# An antibody Fv against the Cas2 endoribonuclease

The starting design was an antibody Fv whose loops lay across a largely helical face of Cas2, a CRISPR-associated endoribonuclease from Actinomycetes.

Target sequence: MATLTVIAAYDVREDDRRARLAALLQAYGDRVQKSVFVMMLEEEELEELRGHVGRIIDPKTDSFLVYRQCSPCWDKQLTVGQARTPSPVRYWAVF

Starting design: VH: QVQLVQSGAEVKKPGASVKVSCKASGYTGYPSLMHWVRQAPGQGLEWMGYIATNIRHKKYAQNFQDRVTMTRDTSISTAYMELSRLRSDDTAVYYCARMEISVYTNEQKEYWGQGTTVTVSS VL: DIVMSQSPSSLSASVGDRVTITCKSSQSLYDDDYDDYLLAWYQQKPGKSPKLLIYWASNRASGVPDRFSGSGSGTDFTLTISSLQPEDFATYYCQQQDNYHTFGQGTKLEIK

The two are predicted to dock like this:
Amino acid sequence: MATLTVIAAYDVREDDRRARLAALLQAYGDRVQKSVFVMMLEEEELEELRGHVGRIIDPKTDSFLVYRQCSPCWDKQLTVGQARTPSPVRYWAVF
Amino acid sequence: QVQLVQSGAEVKKPGASVKVSCKASGYTGYPSLMHWVRQAPGQGLEWMGYIATNIRHKKYAQNFQDRVTMTRDTSISTAYMELSRLRSDDTAVYYCARMEISVYTNEQKEYWGQGTTVTVSS
Amino acid sequence: DIVMSQSPSSLSASVGDRVTITCKSSQSLYDDDYDDYLLAWYQQKPGKSPKLLIYWASNRASGVPDRFSGSGSGTDFTLTISSLQPEDFATYYCQQQDNYHTFGQGTKLEIK
Repeated sequence: MATLTVIAAYDVREDDRRARLAALLQAYGDRVQKSVFVMMLEEEELEELRGHVGRIIDPKTDSFLVYRQCSPCWDKQLTVGQARTPSPVRYWAVF
Repeated sequence: QVQLVQSGAEVKKPGASVKVSCKASGYTGYPSLMHWVRQAPGQGLEWMGYIATNIRHKKYAQNFQDRVTMTRDTSISTAYMELSRLRSDDTAVYYCARMEISVYTNEQKEYWGQGTTVTVSS
Repeated sequence: DIVMSQSPSSLSASVGDRVTITCKSSQSLYDDDYDDYLLAWYQQKPGKSPKLLIYWASNRASGVPDRFSGSGSGTDFTLTISSLQPEDFATYYCQQQDNYHTFGQGTKLEIK
């Protein structure tokens, strides 16, 4: 199964929903900027995430954007300033 | 109600590895993080890392990065922490802990395992 | 990593006393998503697993007596026990929950 780099960005104004969304996203990946997470997901895991997000957000006031990034495209990223790249976890090297 | 039950005490020699298990009952299927925390005799709590319950996302404390491996088997609701190249100062009680926010109350809830004593001695 | 410093390292007090334990972080623990500080306080009795007392700097966990309160902002945080009880003999830890989840070194509270 191909793993996709997934970038999620959100705008959730209500404090309780925003905290729950952040807690959910921390189980899936790492924050890289304010309201931006990066995750390494298979398609099925992304669909699972969408379900959980749908139970948290209010579609009338909140937004949740997902961008799927191929691995070679992710390797060409540019960062400036305080943006952080997720720290590598060595589990890819141990199978 | 979530309960965390850890594997039994271990005695190891320096240089060996130890693998501690943490079995959860009452799993909801909701994604969360299983943390591992240790405590050497007479010392404070030391966070080792976490692994997500549903996917492979994990993060290790930097001082354990080269020696710790955290895994899980979702089919039996069990998380594992393996520490390699053991030293005498790895003698400690090792805890698993699950912390989550209630989807209805926005309260932080916590569940701790009973702890697993690992003794490293020659 | 964020370094956490607790003071005092140990403390003796009598039943009924007001007790204050402080915790300082090497950087702000404010989180925009929580609109709060990601700082928790734990109680641990000998031979037992830690127990959550306070989350997000000031929120009392379920089942925790009213005499426990947390306060603070930025990098400076305080746990207060307003009227010390015999069962409060324990070691207390702060923990930052922003990144890498480090604990303070602990404060041992002894009852006179």

Binder residues are prefixed H: (heavy) or L: (light), and target residues have no prefix. Numbering runs sequentially along each chain. All structures and binding effects were predicted by a model, not measured in a laboratory.

CDR-H1 and CDR-H2 gathered around Ala27 and Tyr28, while CDR-H3 lay along Asp16, Arg20 and Ala23. The acidic CDR-L1 faced a basic patch of Arg18, Arg31 and Lys34. Each trial modified the working design, meaning the best one found so far.

## CDR-H2 and CDR-H1

Trial 1 put valine in place of H:Ile55, and the predicted effect on affinity was highly beneficial. Valine kept the packing against Tyr28 and Glu45 and added Leu41, although H:Leu33 lost touch with Gln26 and H:His57 with Ala27. The shorter branched side chain may have fitted this surface more easily. The variant became the working design.

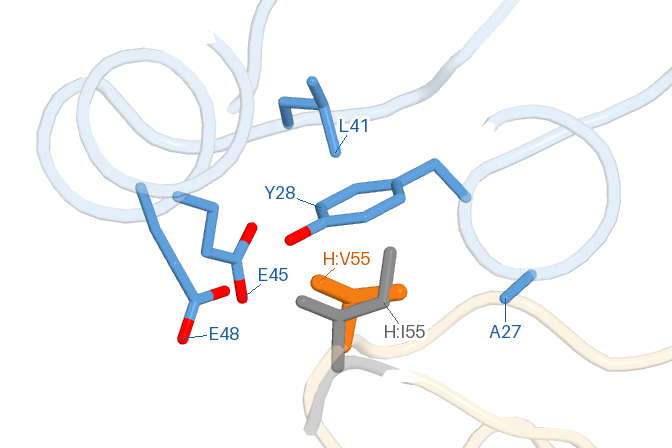
Valine (orange) in place of H:Ile55 (gray), with target Ala27, Tyr28, Leu41, Glu45 and Glu48 in blue. Each close-up shows one of several predicted models, with close polar atoms joined by dashes; the description keeps to bonds found in a majority of the models.

With tyrosine in place of H:Leu33 and glutamate in place of H:Lys59 in trial 2, predicted affinity sank far below that of the working design. No reliable pose emerged. Leucine had rested on Ala27, and lysine had formed a salt bridge with Asp30. Crowding by the ring, repulsion between carboxylates, or both could have been responsible. Neither swap was kept.

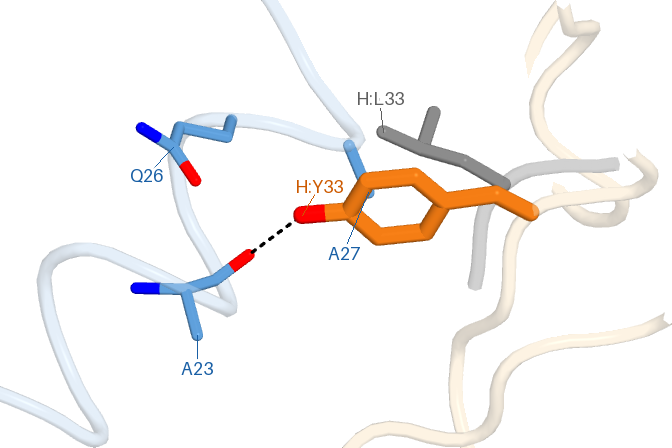
Tyrosine in place of H:Leu33, with target Ala23, Gln26 and Ala27.

## CDR-L1 and CDR-H3

Trial 3, with tryptophan in place of both H:Ile101 and L:Asp31, left the modelled interaction about as strong as before. H:Trp101 met Arg20 instead of Ala23, and L:Trp31 traded a salt bridge with Arg31 for packing against Gln26, Arg31 and Phe37. The added surface may have offset the losses, which included the contact between H:Val55 and Leu41. The pair was not adopted.

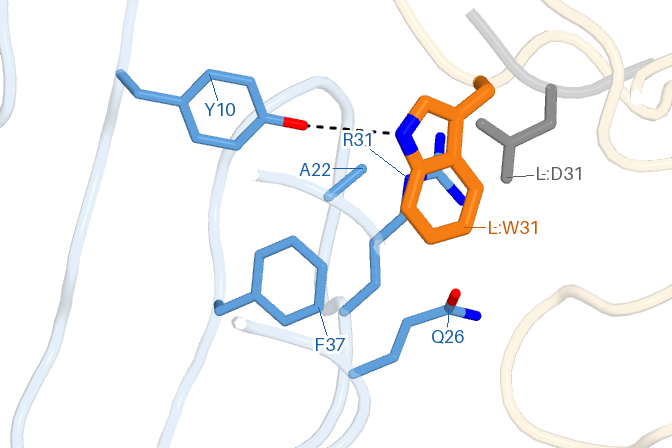
Tryptophan in place of L:Asp31, with target residues including Gln26, Arg31 and Phe37.

In trial 4, the expected effect of tryptophan in place of L:Asp33 was severely detrimental. Aspartate had hydrogen-bonded to Tyr10, paired with Arg31 and bonded to Arg18 through its backbone. Tryptophan packed into the same site without these polar links, and L:Asp32 also lost its backbone bond to Arg18. Bulk was apparently no substitute for a small carboxylate among arginines, and aspartate stayed.

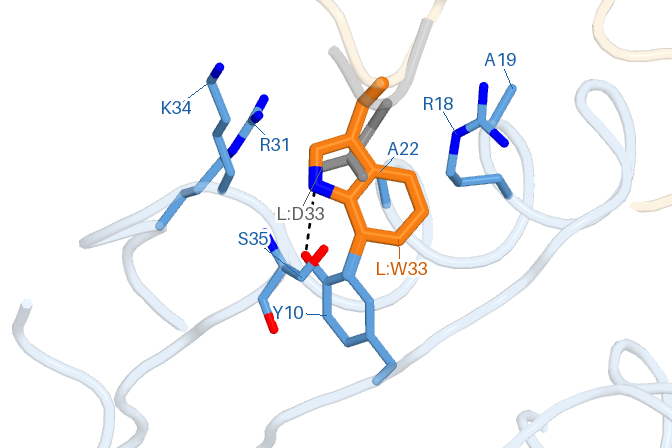
Tryptophan in place of L:Asp33, with target residues including Tyr10, Arg18, Ala22 and Arg31.

Trial 5 combined tyrosine in place of L:Asp32 with leucine in place of L:Asp33, and computed affinity fell well below the working design's. The model could not place this variant with confidence. The aspartates had engaged Tyr10, Arg18, Arg31 and Lys34 between them, so removing their charge plausibly spoiled the match to the basic patch. Both swaps were discarded.

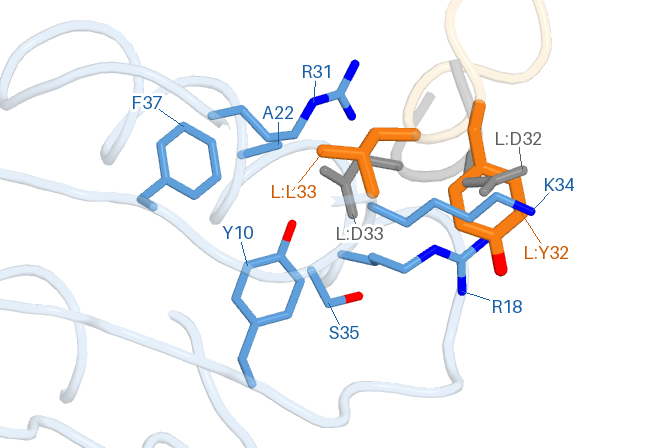
Tyrosine in place of L:Asp32 and leucine in place of L:Asp33, near target Tyr10, Arg18, Arg31 and Lys34.

Asparagine in place of H:Ser102, in trial 6, left predicted binding essentially alone. Serine had only grazed Arg20, and asparagine found no lasting partner. Exchanging small polar residues at the margin of the interface seemed to matter little, and serine was retained.

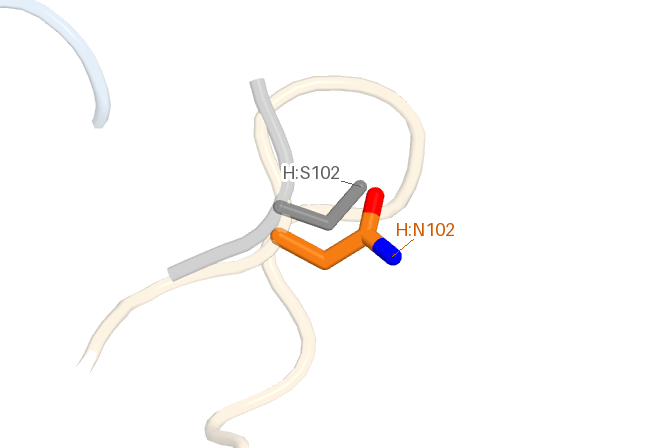
Asparagine in place of H:Ser102, with no target residue near enough to be drawn.

Trial 7 put histidine in place of H:Tyr50 and aspartate in place of H:Asn106, with a detrimental effect on predicted affinity. Tyrosine had brushed Gln26 and Asp30, while asparagine had hydrogen-bonded to the backbone of Asp16. Neither replacement held a steady contact, and H:Asn54 lost its hydrogen bonds to Tyr28 and Glu48. Asp16 may have repelled the new carboxylate, but that swap was not tested alone. The pair was dropped.

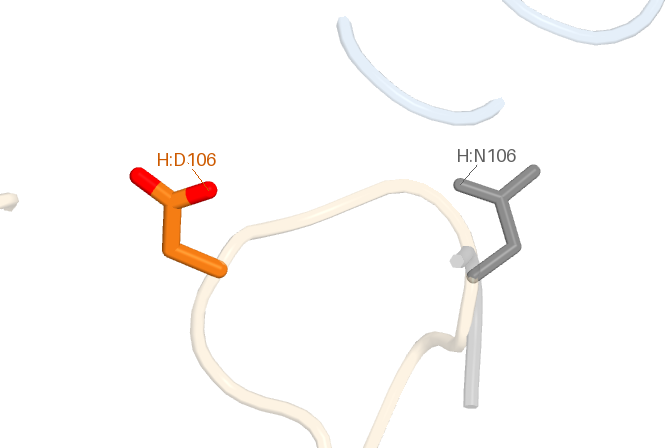
Aspartate in place of H:Asn106, with the old binder laid onto the new pose and no target residue near enough to be drawn.

## The surfaces around Tyr28 and Arg31

With arginine in place of H:Val55 and isoleucine in place of L:Asp33 in trial 8, expected affinity dropped far beneath the working design's. The pose became uncertain. A long, charged side chain may have fitted poorly where valine had met Tyr28, and isoleucine could not reproduce the carboxylate's bonds to Tyr10 and Arg31. Their shares of the loss could not be separated, and neither was kept.

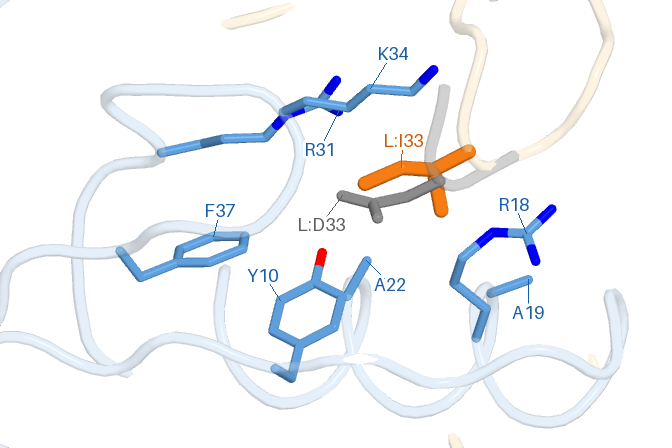
Isoleucine in place of L:Asp33, with target residues including Tyr10, Arg18 and Arg31.

Trial 9, with phenylalanine in place of H:Pro31 and glutamine in place of L:Asp98, greatly weakened the modelled interaction. Phenylalanine touched Leu24, Tyr28 and His52 just as proline had, whereas glutamine gave up a salt bridge with Arg84. H:Asn54 again lost its hydrogen bonds. The larger ring might have displaced CDR-H2, though either swap could have contributed. The working design stood.

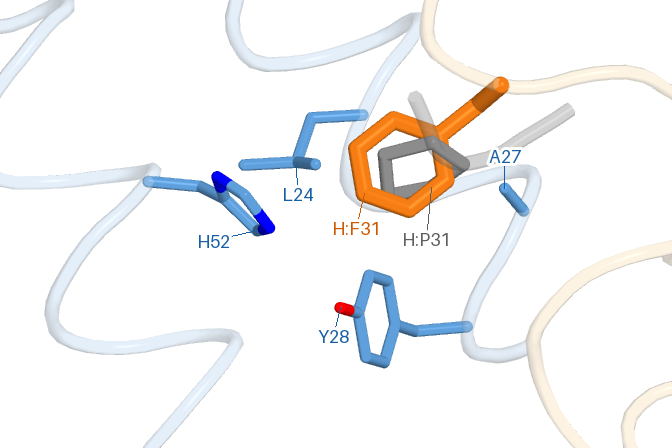
Phenylalanine in place of H:Pro31, with target Leu24, Ala27, Tyr28 and His52.

In trial 10, the computed effect of glutamate in place of H:His57 was strongly detrimental. Histidine had lain against Tyr28 and Gly29 and hydrogen-bonded to the backbone of Gln26 and Gly29. Glutamate gave no dependable pose, perhaps because a carboxylate cannot donate hydrogen bonds to backbone carbonyls and would have sat near Asp30. Histidine remained.

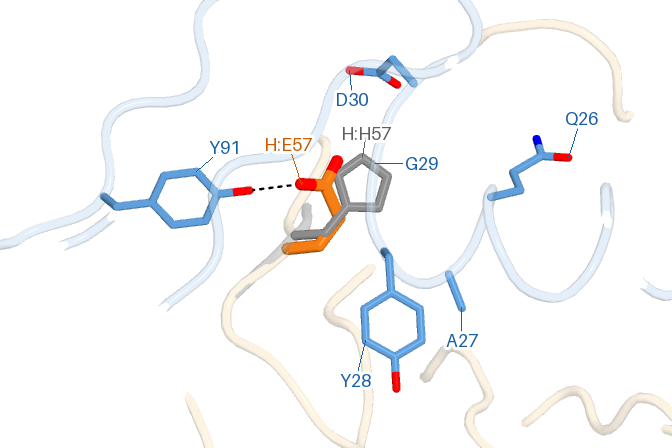
Glutamate in place of H:His57, with target Gln26 through Asp30 and Tyr91.

With serine in place of L:Asp31 in trial 11, predicted affinity stayed level with the working design's. The salt bridge from this position to Arg31 vanished, suggesting that it was dispensable. So did the contact between H:Val55 and Leu41, which therefore seemed insufficient to explain the gain in trial 1. The swap was not carried forward.

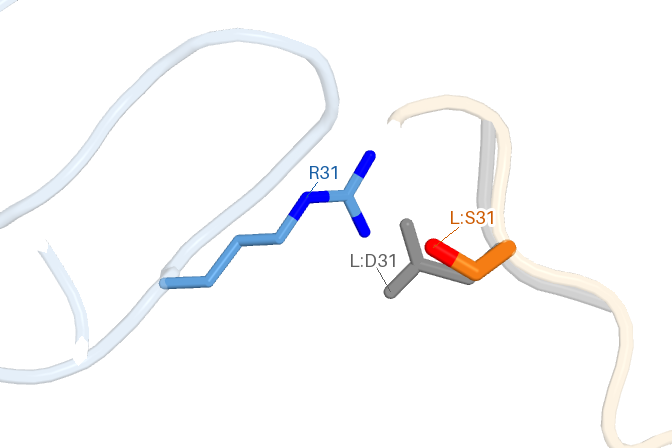
Serine in place of L:Asp31, with target Arg31.

Alanine in place of H:Leu33, in trial 12, sharply weakened the predicted interaction. No convincing pose was found. Leucine had covered Ala27, and a methyl group was probably too short to fill that space. A modest-looking contact thus appeared to matter greatly, and leucine was kept.

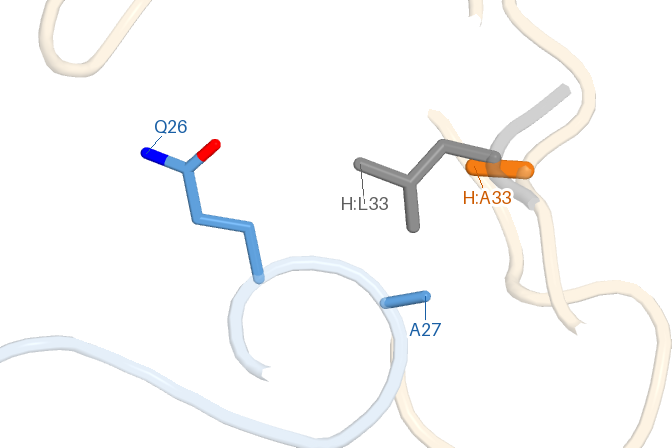
Alanine in place of H:Leu33, with target Gln26 and Ala27.

Trial 13 put tryptophan in place of H:Leu33 and methionine in place of H:Tyr104, and the expected effect on affinity was very detrimental. The placement of the Fv was again unreliable. Tyrosine had only skimmed Arg20, so crowding at Ala27 was a plausible, though unisolated, cause. Together with trials 2 and 12, this suggested a space suited to a medium-sized side chain. Both swaps were rejected.

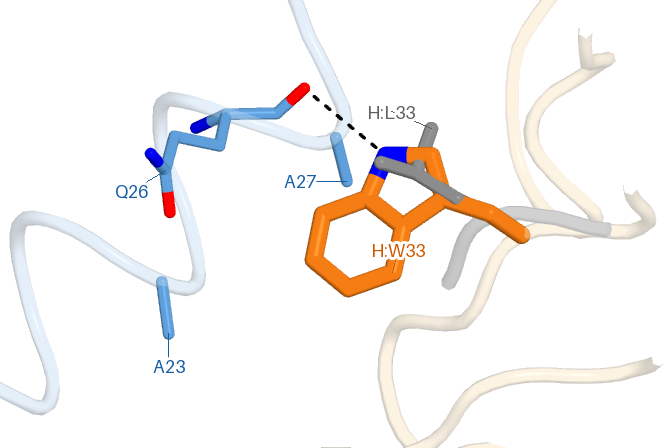
Tryptophan in place of H:Leu33, with target Ala23, Gln26 and Ala27.

## CDR-H3 and CDR-H2 along the helices

Trial 14 combined leucine in place of H:Val103 with serine in place of H:Thr105, and predicted affinity rose above the working design's. Leucine kept valine's backbone hydrogen bond to Arg20 but shifted its packing from that residue to His52, Arg55 and Ile56. Serine lightly touched Arg20, where threonine had made no steady contact. H:Ile101 also gained Leu24 and H:Tyr104 gained Arg55, while the links from H:Arg56 to Thr3 and from L:Asp98 to Arg84 disappeared. Leucine's longer hydrophobic reach may have helped, but the gain belonged to the pair. Both swaps entered the working design.

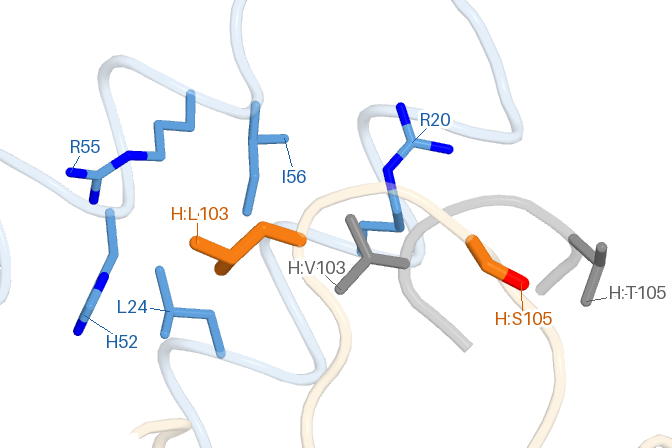
Leucine in place of H:Val103 and serine in place of H:Thr105, with target Arg20, Leu24, His52, Arg55 and Ile56.

Trial 15, with valine in place of H:Ala52 and threonine in place of H:His57, weakened the modelled interaction severely. Valine pressed against Ala27, which alanine had scarcely reached. Threonine bonded to the backbone of Tyr28 instead of Gln26 and Gly29, and H:Pro31 lost Leu24. The shorter side chain may have been unable to span histidine's site, or valine may have pushed the loop aside. Neither swap was retained.

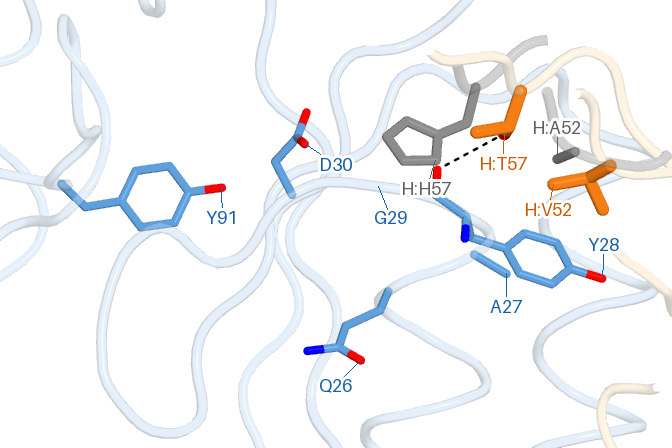
Valine in place of H:Ala52 and threonine in place of H:His57, with target Gln26 through Asp30 and Tyr91.

## The whole interface

The best design came from trial 14 and carried H:Val55, H:Leu103 and H:Ser105. Its predicted binding was far better than that of the starting design, and its interface was modelled with confidence.

Final design: VH: QVQLVQSGAEVKKPGASVKVSCKASGYTGYPSLMHWVRQAPGQGLEWMGYIATNVRHKKYAQNFQDRVTMTRDTSISTAYMELSRLRSDDTAVYYCARMEISLYSNEQKEYWGQGTTVTVSS VL: DIVMSQSPSSLSASVGDRVTITCKSSQSLYDDDYDDYLLAWYQQKPGKSPKLLIYWASNRASGVPDRFSGSGSGTDFTLTISSLQPEDFATYYCQQQDNYHTFGQGTKLEIK

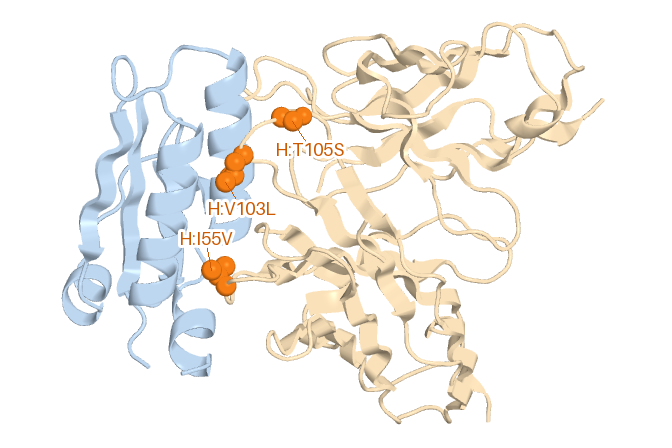
The final complex, with the target in pale blue, the binder in pale orange and the side chains changed from the start as orange spheres.

The predictions favored aliphatic side chains of well-matched size on the helical face: H:Leu33 against Ala27, compact H:Val55 beside Tyr28, and H:Leu103, accompanied by H:Ser105, reaching toward His52 and Ile56. They also favored specific polar anchors, with H:His57 bonding to the backbone of Gln26 and Gly29, and the small, acidic L:Asp33 meeting Tyr10 and Arg31. L:Asp31 and H:Ser102 tolerated the swaps tried. The case for keeping H:Pro31, H:Lys59, H:Asn106 and L:Asp32 rested only on paired swaps.

By the same predictions, a binder should avoid hydrophobic replacements for L:Asp33, shrinking H:Leu33 and placing an acid at H:57. Less certainly, it should also avoid large rings at H:33 and new negative charge facing Asp16 or Asp30.